A glutamine on one helix of the target stood out in the binding site, hydrogen-bonded to asparagines from both CDR1 and CDR2 of the starting nanobody (VHH). The target was the nitrous oxide reductase accessory protein NosL from Bacteroidota, possibly a single domain of it. All structures and binding effects described here were computed, and none was tested experimentally.

Target sequence: MDTQHAAEAVTDKGKAYVFDAIECMIQFKAGHADKDFALLLINDYAEAGTLKDATQATYLISSQVPSPMGAFLSGFSNPQDAEKMRAAKGGDLYSWAEIEKKISTTK

Starting nanobody: QVQLQESGGGLVQPGGSLRLSCSASGSIDDSMNMGWYRQALGKQRELVANILNSDFTVYIDSVKGRFTISRDNAKNMVYLQMNSLKPEDTAVYFCNAKNGYPLRLEERENYWGQGTQVTVSS

Predicted starting complex, target first:
């Protein structure tokens, strides 16, 4: 499993769902409006192995930074790390709200 | 279960065009992301293009502007229009369908076709 793109969603009742890509978590959340999520977590691409609050992160879509589910999506808890990666690899930056809308169909 | 079957491959001159089609057995769920991957001789399989369930599309740099992925859920079809073909596009092209379910759930799905050969040769 690619730890740099790992994600986790935890419901209000404490059930955890583990994903190998951020876009998978986004699509799962959008498709399960019946679930209330207390935590949405992503692995910081620059600091793999530590899960951070997805709703406060900055997201990069870059064809030079592949992801396991093929959205080219990476997350950064530090916006400066995201900008550094964008400058080096190209692509565009997004907030959580913007990336949710772009990656998934709202139901 | 979904079974994927690619068609439309063949031999073409540089600068030519091909349209690949991927037929899915059964209904493709709205939650499915569809993609085209390719594997050249002696290389690992690489993503070419994806179309997500939101119809957001992504392409690798080497095909951007030349290839277009599209889907028709009513017909259970995914297409890859390949224009301005180059010898380096020579590969077996695979259709892929996957959903964004968690790793441990039975509902997680990832399907691959058998592939169709595209050869671009002068």
């Amino acid at each position: 499993m690619d730890t740099q793109h790992a994600a986790e969603a935890v419901t209000d009742k404490g059930k955890a769902y583990v994903f190998d890509a951020i876009e998978c978590m986004i699509q799962f959340k959008a498709g399960h409006a019946d679930k209330d999520f207390a935590l949405l977590l992503i692995n910081d691409y620059a600091e793999a192995g530590t899960l951070k609050d997805a709703t406060q992160a900055t997201y990069l879509i870059s064809s030079q930074v592949p992801s396991p589910m093929g959205a080219f999506l990476s997350g950064f808890s530090n916006p400066q790390d995201a900008e550094k990666m964008r400058a080096a690899k190209g692509g565009d930056l997004y907030s959580w709200a913007e990336i949710e809308k772009k990656i998934s169909t709202t139901k | 279960q979904v079974q994927l079957q690619e068609s439309g491959g063949g031999l073409v001159q540089p600068g030519g065009s091909l349209r690949l089609s991927c037929s899915a057995s059964g209904s493709i769920d709205d939650s499915m992301n569809m993609g085209w991957y390719r594997q050249a001789l002696g290389k690992q399989r690489e993503l070419v293009a994806n179309i997500l369930n939101s119809d957001f599309t992504v392409y690798i740099d080497s095909v951007k502007g030349r290839f277009t992925i599209s889907r028709d859920n009513a017909k259970n079809m995914v297409y890859l229009q390949m224009n301005s073909l180059k010898p380096e596009d020579t590969a077996v092209y695979f259709c892929n369908a996957k959903n964004g379910y968690p790793l441990r759930l039975e509902e997680r799905e990832n399907y691959w076709g058998q592939g169709t050969q595209v050869t671009v040769s002068s």

Numbering is sequential along each chain and follows no antibody scheme. Besides that glutamine, Gln27, the target offered CDR2 a loop at Met69–Phe72 and a helix end at Lys102–Ser104, while CDR3 lay along its Tyr17–Asp20 segment. Each step made replacements in the best binder so far, termed the template, and was compared with it.

## Step 1: positions 103 and 108

Leu103Tyr + Arg108Tyr ranked worse than the template. In CDR3, Leu103 had formed a main-chain hydrogen bond with target Val18, and Arg108 a salt bridge with target Asp20. The variant could not be placed reliably, but tyrosine lacks the charge for that bridge, which may have contributed.

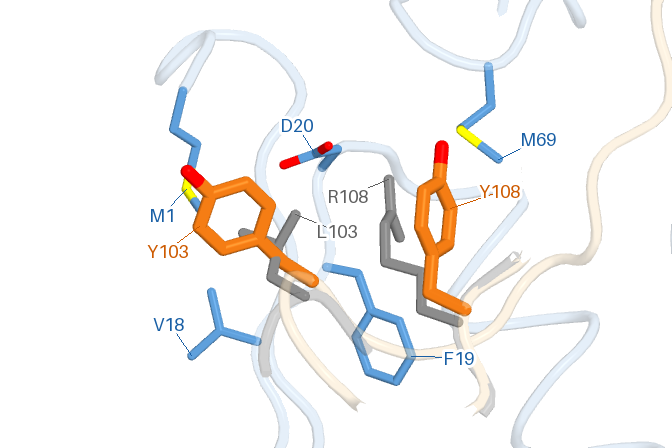
Leu103Tyr + Arg108Tyr, with old side chains in gray, new ones in orange, and target Met1, Val18, Phe19, Asp20 and Met69 in blue. Here and below, any dashes link polar atoms that lie close in one sampled model; the description keeps to bonds found in a majority of the models.

## Step 2: positions 50 and 103

Predicted binding was much weaker with Asn50His + Leu103Val. Asn50 in CDR2 had hydrogen-bonded to the backbone of target Met69 and Gly70, while binder Leu103 rested on target Val18–Asp20. Histidine might have fitted the loop poorly, and valine has less reach, but no dependable pose emerged to check either idea.

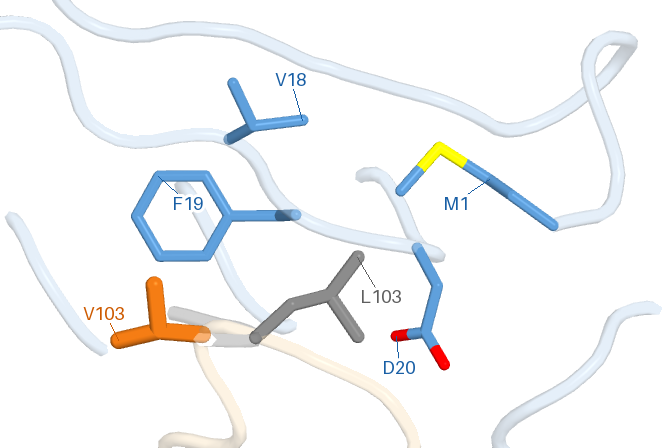
Leu103Val beside target Met1, Val18, Phe19 and Asp20.

## Step 3: positions 100 and 105

Gly100Leu + Leu105Ile was predicted to be harmful. Within CDR3, Gly100 had grazed the target around Cys24, Gln27 and Met69, and Leu105 had lain against target Tyr17. With the new pose uncertain, added bulk at one position could not be separated from altered branching at the other.

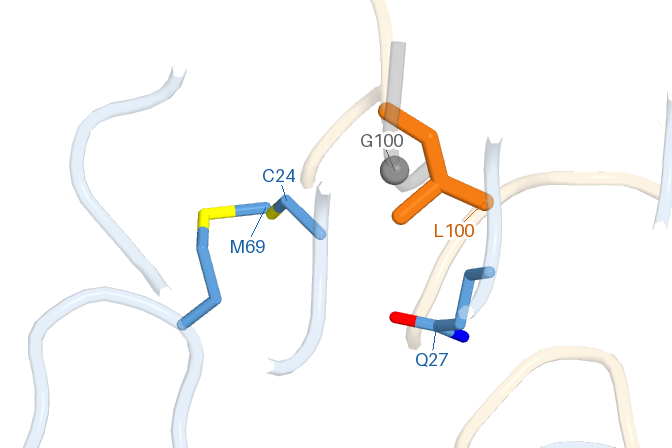
Gly100Leu with target Cys24, Gln27 and Met69.

## Step 4: position 33

Asn33Asp ranked far worse. Asn33 in CDR1 had hydrogen-bonded to target Gln27, and the variant had no well-defined binding mode. Aspartate is similar in size but is charged and lacks the amide donor, suggesting that a neutral amide suited this partner.

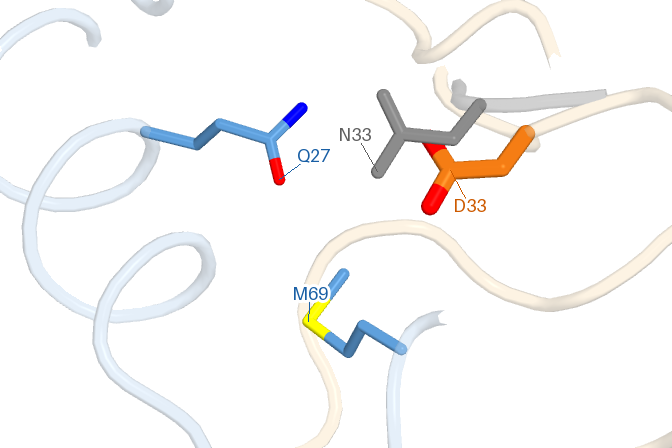
Asn33Asp near target Gln27 and Met69.

## Step 5: positions 98 and 100

Lys98Asp + Gly100Arg was predicted to be very harmful. Lys98 in CDR3 had leaned on target Met69, a contact that the short aspartate would probably struggle to keep. Arginine also added bulk and charge where the glycine had skimmed the target helix. The resulting pose was too uncertain to apportion the loss.

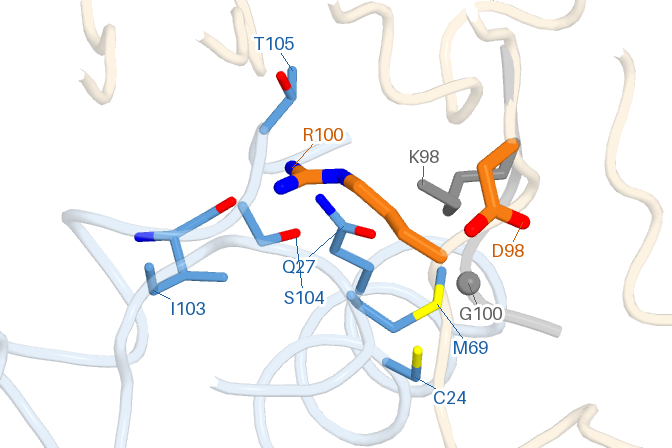
Lys98Asp + Gly100Arg, superposed on the earlier design's pose, with target Cys24, Gln27, Met69 and Ile103–Thr105.

## Step 6: positions 31 and 100

Ser31Asn + Gly100Ile ranked better and became the template. Position 31 in CDR1 made no stable target contact with either side chain, whereas Ile100 packed against target Gln27, which glycine had only brushed. That packing was the likelier cause, although neither replacement was tested alone.

Binder Asn50, Leu52 and Arg108 also gained packing on target Gly70, Gln27 and Met69, respectively. In exchange, Asn50 lost its hydrogen bond to target Met69, and binder Leu47 and Tyr101 lost packing on target Gly70 and Phe28.

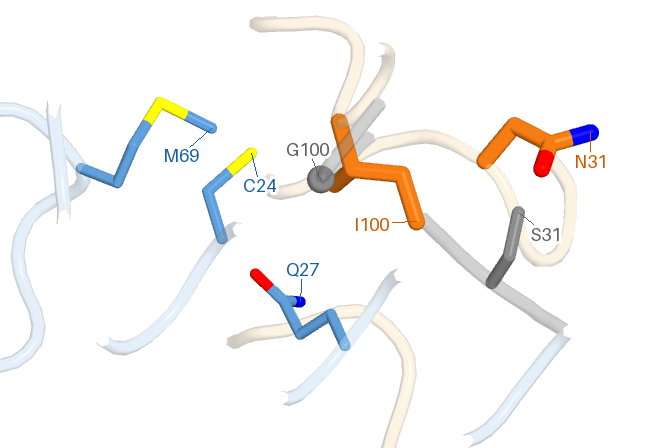
Ser31Asn + Gly100Ile with target Cys24, Gln27 and Met69.

## Step 7: position 33

On the new template, Asn33Asp gave much weaker predicted binding. The amide that bonded to target Gln27 was again removed, and again no reliable pose resulted. The nearby packing of binder Ile100 evidently did not make aspartate acceptable.

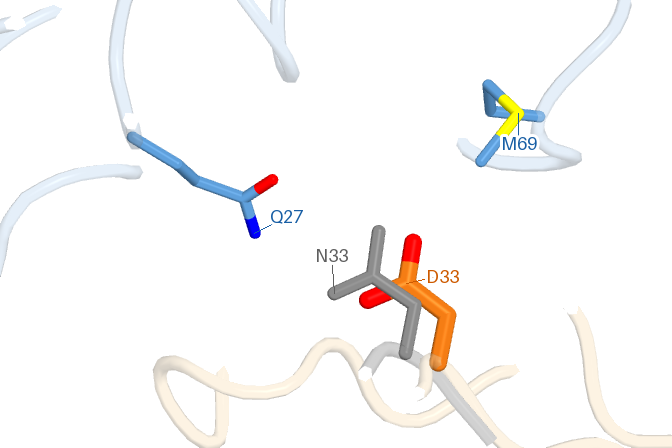
Asn33Asp beside target Gln27 and Met69.

## Step 8: positions 98 and 101

Lys98Tyr + Tyr101Phe ranked far worse. Binder Lys98 had packed against target Met69, while binder Tyr101 by now only grazed target Cys24. A rigid ring may have been a poor substitute for the flexible lysine, but the complex was too poorly defined to show this.

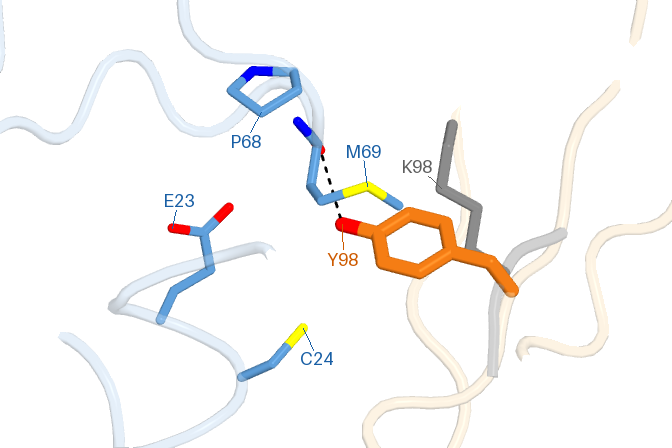
Lys98Tyr with target Glu23, Cys24, Pro68 and Met69.

## Step 9: positions 52 and 102

Predicted binding was weaker for Leu52Phe + Pro102Ala. In CDR2, Phe52 kept the leucine's contact with target Gln27 but not with Ile103. In CDR3, Ala102 formed a main-chain hydrogen bond with target Val18 but gave up the proline's packing on target Tyr17, Phe19 and Phe28, plausibly the greater cost. Binder Asn50, Asn53 and Leu103 also lost some packing.

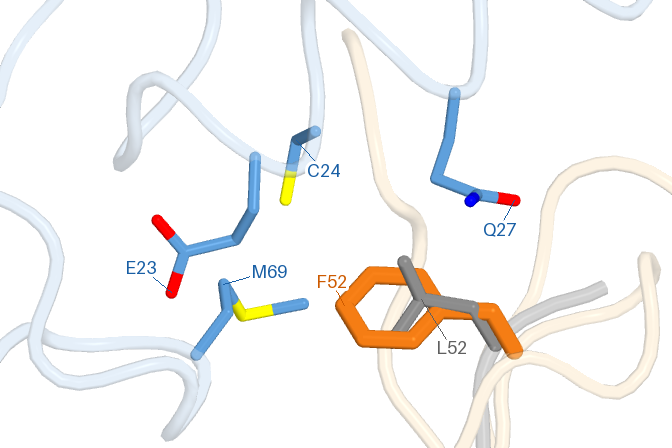
Leu52Phe, with the old binder superposed on the new pose, near target Glu23, Cys24, Gln27 and Met69.

## Step 10: positions 59 and 98

Tyr59His + Lys98Asp was predicted to be strongly harmful. Tyr59 in CDR2 had made only glancing contact with target Ser63 and Phe72, and the variant could not be positioned with confidence. Every replacement of binder Lys98 had accompanied a large loss, hinting that its contact with target Met69 mattered, though it was never changed alone.

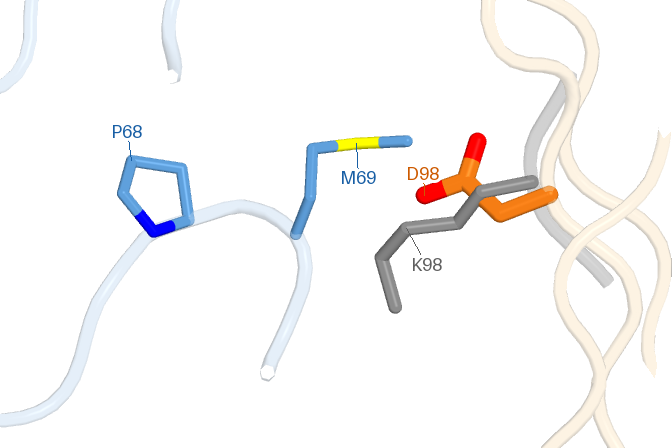
Lys98Asp near target Pro68 and Met69.

## Step 11: position 59

Tyr59Asn gave stronger predicted binding and was carried forward. Like the tyrosine, the smaller asparagine scarcely met target Ser63 and Phe72. Binder Phe56 gained packing on target Ala71, so the benefit may have been indirect; the contacts at position 59 did not explain it.

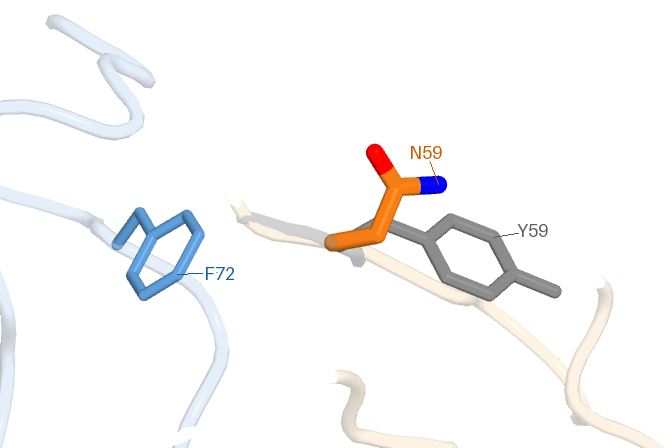
Tyr59Asn beside target Phe72.

## Step 12: position 102

Pro102Ala alone ranked far worse. The proline had nestled against target Tyr17, Phe19 and Phe28, whereas alanine merely brushed target Val18. Binder Leu103 lost its main-chain bond to Val18, and contacts in CDR2 shifted. New packing of binder Tyr101 and Leu103 on the aromatic patch did not compensate. The proline ring probably both covered that patch and held CDR3 in shape for backbone pairing.

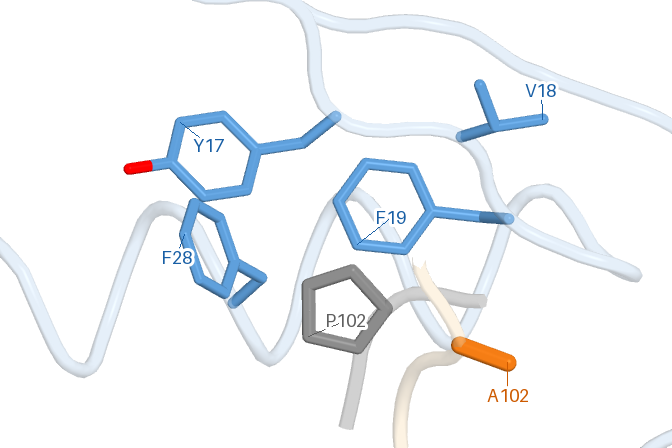
Pro102Ala with target Tyr17, Val18, Phe19 and Phe28.

## Step 13: positions 52 and 99

Leu52Phe + Asn99Asp was predicted to be helpful, and both replacements entered the template. Binder position 52 switched its packing from target Gln27 and Ile103 to Glu23 and Ala71, while position 99 in CDR3 remained at the fringe of target Met69. Binder Asp55 gained hydrogen bonds to the backbone of target Thr105 and Lys107 and packed against Thr106, although binder Asn50 lost packing on target Gly70.

The gain may have come from this engagement of the target's C-terminal tail. Neither replacement could be credited alone, and Phe52 had sat differently in step 9.

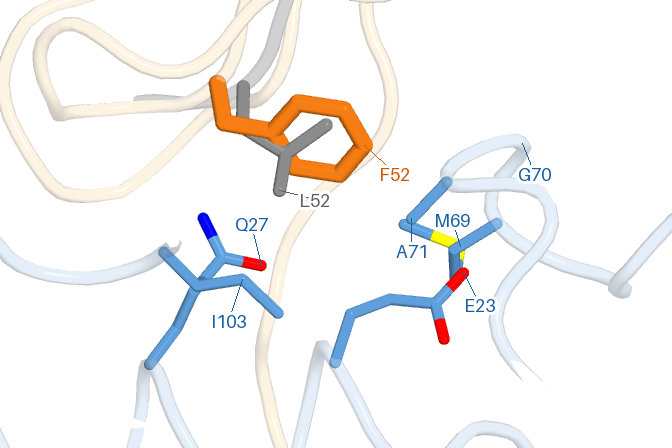
Leu52Phe with target Glu23, Gln27, Met69–Ala71 and Ile103.

## Step 14: positions 33 and 55

With Asn33Gly + Asp55Ser, predicted binding was far weaker. Glycine removed the side chain that bonded to target Gln27, and serine shortened the one lying along target Thr105–Lys107. No trustworthy pose was obtained, so either or both could have been responsible.

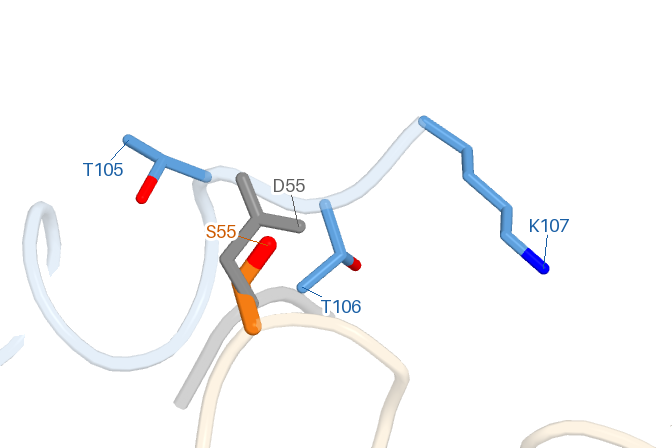
Asp55Ser beside target Thr105, Thr106 and Lys107.

## Step 15: positions 56 and 102

Phe56Val + Pro102Asn ranked far worse. Phe56 in CDR2 had spanned target Ile61, Ala71, Lys102 and Ile103, and binder Pro102 had covered the aromatic patch. A smaller valine and a polar asparagine presumably matched these largely nonpolar surfaces poorly, although the variant's placement was unresolved.

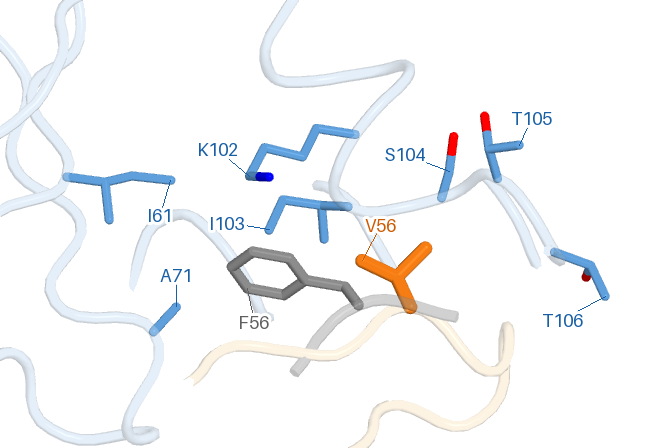
Phe56Val with target Ile61, Ala71 and Lys102–Thr106.

## Step 16: positions 103 and 108

Leu103Met + Arg108Glu was predicted to be very harmful. Binder Met103 kept the main-chain bond to target Val18 and packing on Met1 and Asp20, but lost packing on Val18 and Phe19. Binder Glu108 made no lasting contact, forfeiting the salt bridge to target Asp20 and packing on Met69. Charge reversal near an aspartate was a likely contributor, and renewed packing of binder Tyr101 on target Phe28 did not offset the losses.

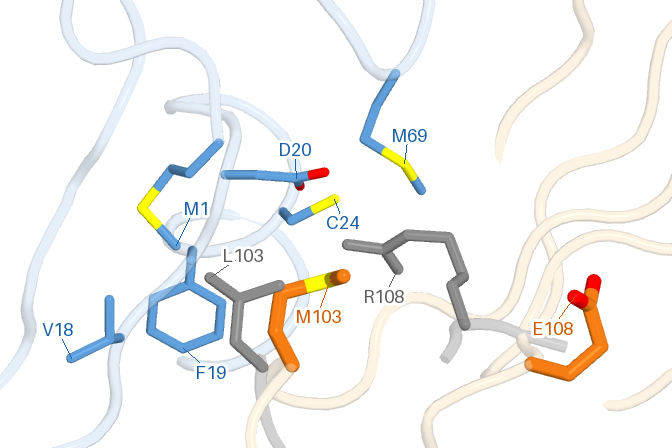
Leu103Met + Arg108Glu with target Met1, Val18–Asp20, Cys24 and Met69.

## Step 17: position 54

Ser54Thr ranked worse. In CDR2, threonine kept the serine's hydrogen bond to the backbone of target Ile103 and its packing on Ser104. However, binder Asp55 lost its main-chain bond to target Thr105, and binder Phe56 its contact with target Ala71. The extra methyl group may have nudged these neighbors out of place.

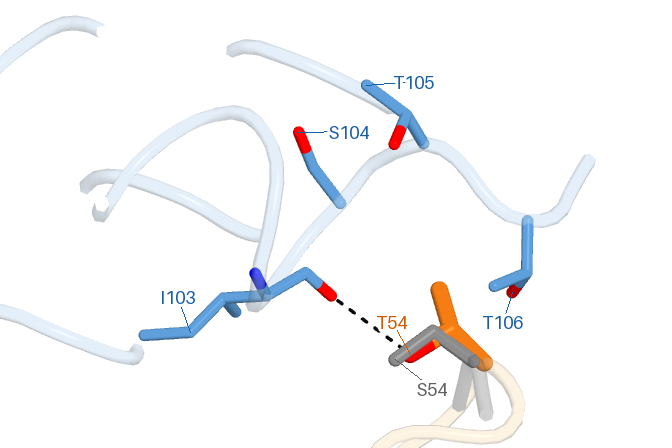
Ser54Thr beside target Ile103–Thr106.

## Step 18: position 50

Predicted binding was much weaker after Asn50Phe. Binder Asn50 had hydrogen-bonded to the backbone of target Gly70, which a phenyl ring cannot do. The ring may also have crowded the loop, as histidine might have in step 2, but the model settled on no clear pose.

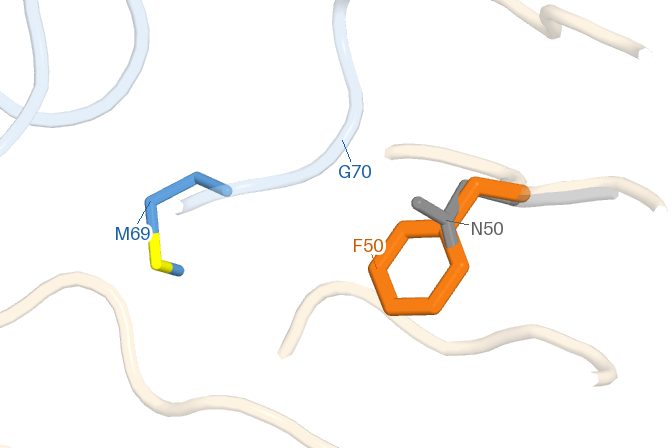
Asn50Phe near target Met69 and Gly70.

## Step 19: positions 33 and 103

Asn33Ile + Leu103Pro ranked far worse. Binder Ile33 traded the hydrogen bond to target Gln27 for packing on Met69. Binder Pro103, which has no backbone NH, lost the pairing with target Val18 and all steady contact. Binder Met32 and Asn53 made new backbone bonds to target Gln27, but the earlier Asn53 bond disappeared, as did part of the hold of binder Asp55 on the target's tail.

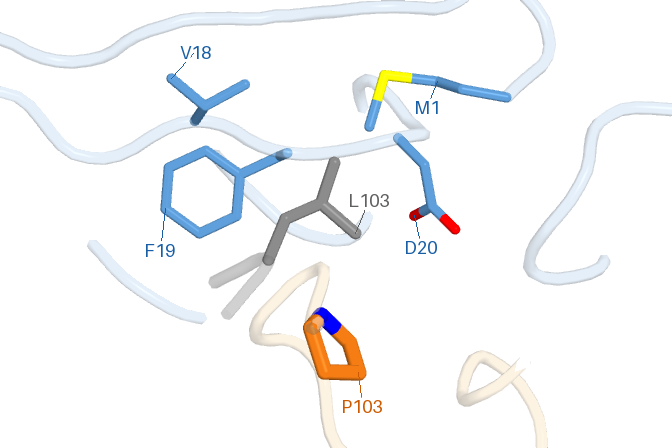
Leu103Pro with target Met1, Val18, Phe19 and Asp20.

## Final design and site preferences

The best design was the template from step 13, carrying Ser31Asn + Leu52Phe + Tyr59Asn + Asn99Asp + Gly100Ile. It ranked far better than the starting nanobody, and its interface was predicted with moderate confidence.

Final nanobody: QVQLQESGGGLVQPGGSLRLSCSASGSIDDNMNMGWYRQALGKQRELVANIFNSDFTVNIDSVKGRFTISRDNAKNMVYLQMNSLKPEDTAVYFCNAKDIYPLRLEERENYWGQGTQVTVSS

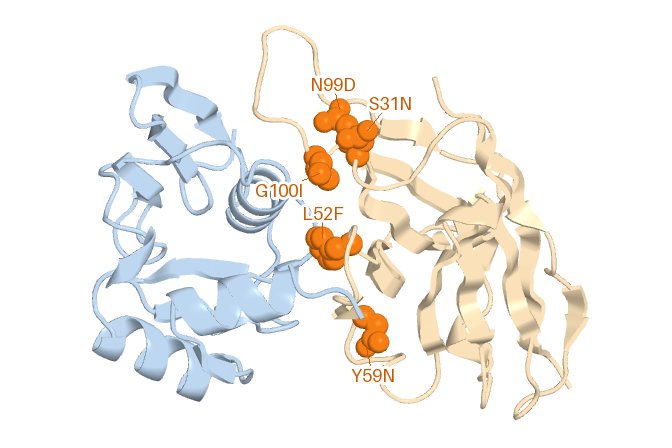
The final complex, with the target in pale blue, the binder in pale orange, and side chains that differ from the start as orange spheres.

The predictions favored small polar side chains at the binder's hydrogen-bonding positions: Asn33 for target Gln27, Asn50 for the backbone of target Gly70, and Ser54 for the backbone of target Ile103. They also favored Pro102 against the target's aromatic patch, and asparagine over tyrosine at peripheral position 59. Single replacements supported each of these preferences.

Paired replacements pointed, less firmly, to Ile100 against target Gln27, aromatic Phe52 and Phe56 around target Ala71, and Asp55 along the target's tail. They likewise suggested a long, flexible Lys98 on target Met69, a nonpolar Leu103 with its backbone paired to target Val18, and a positive Arg108 facing target Asp20.

The predictions argued against aspartate at binder position 33, a large ring at 50, added branching at 54 and loss of proline at 102. With less certainty, they also disfavored acidic side chains at 98 or 108 and proline at 103.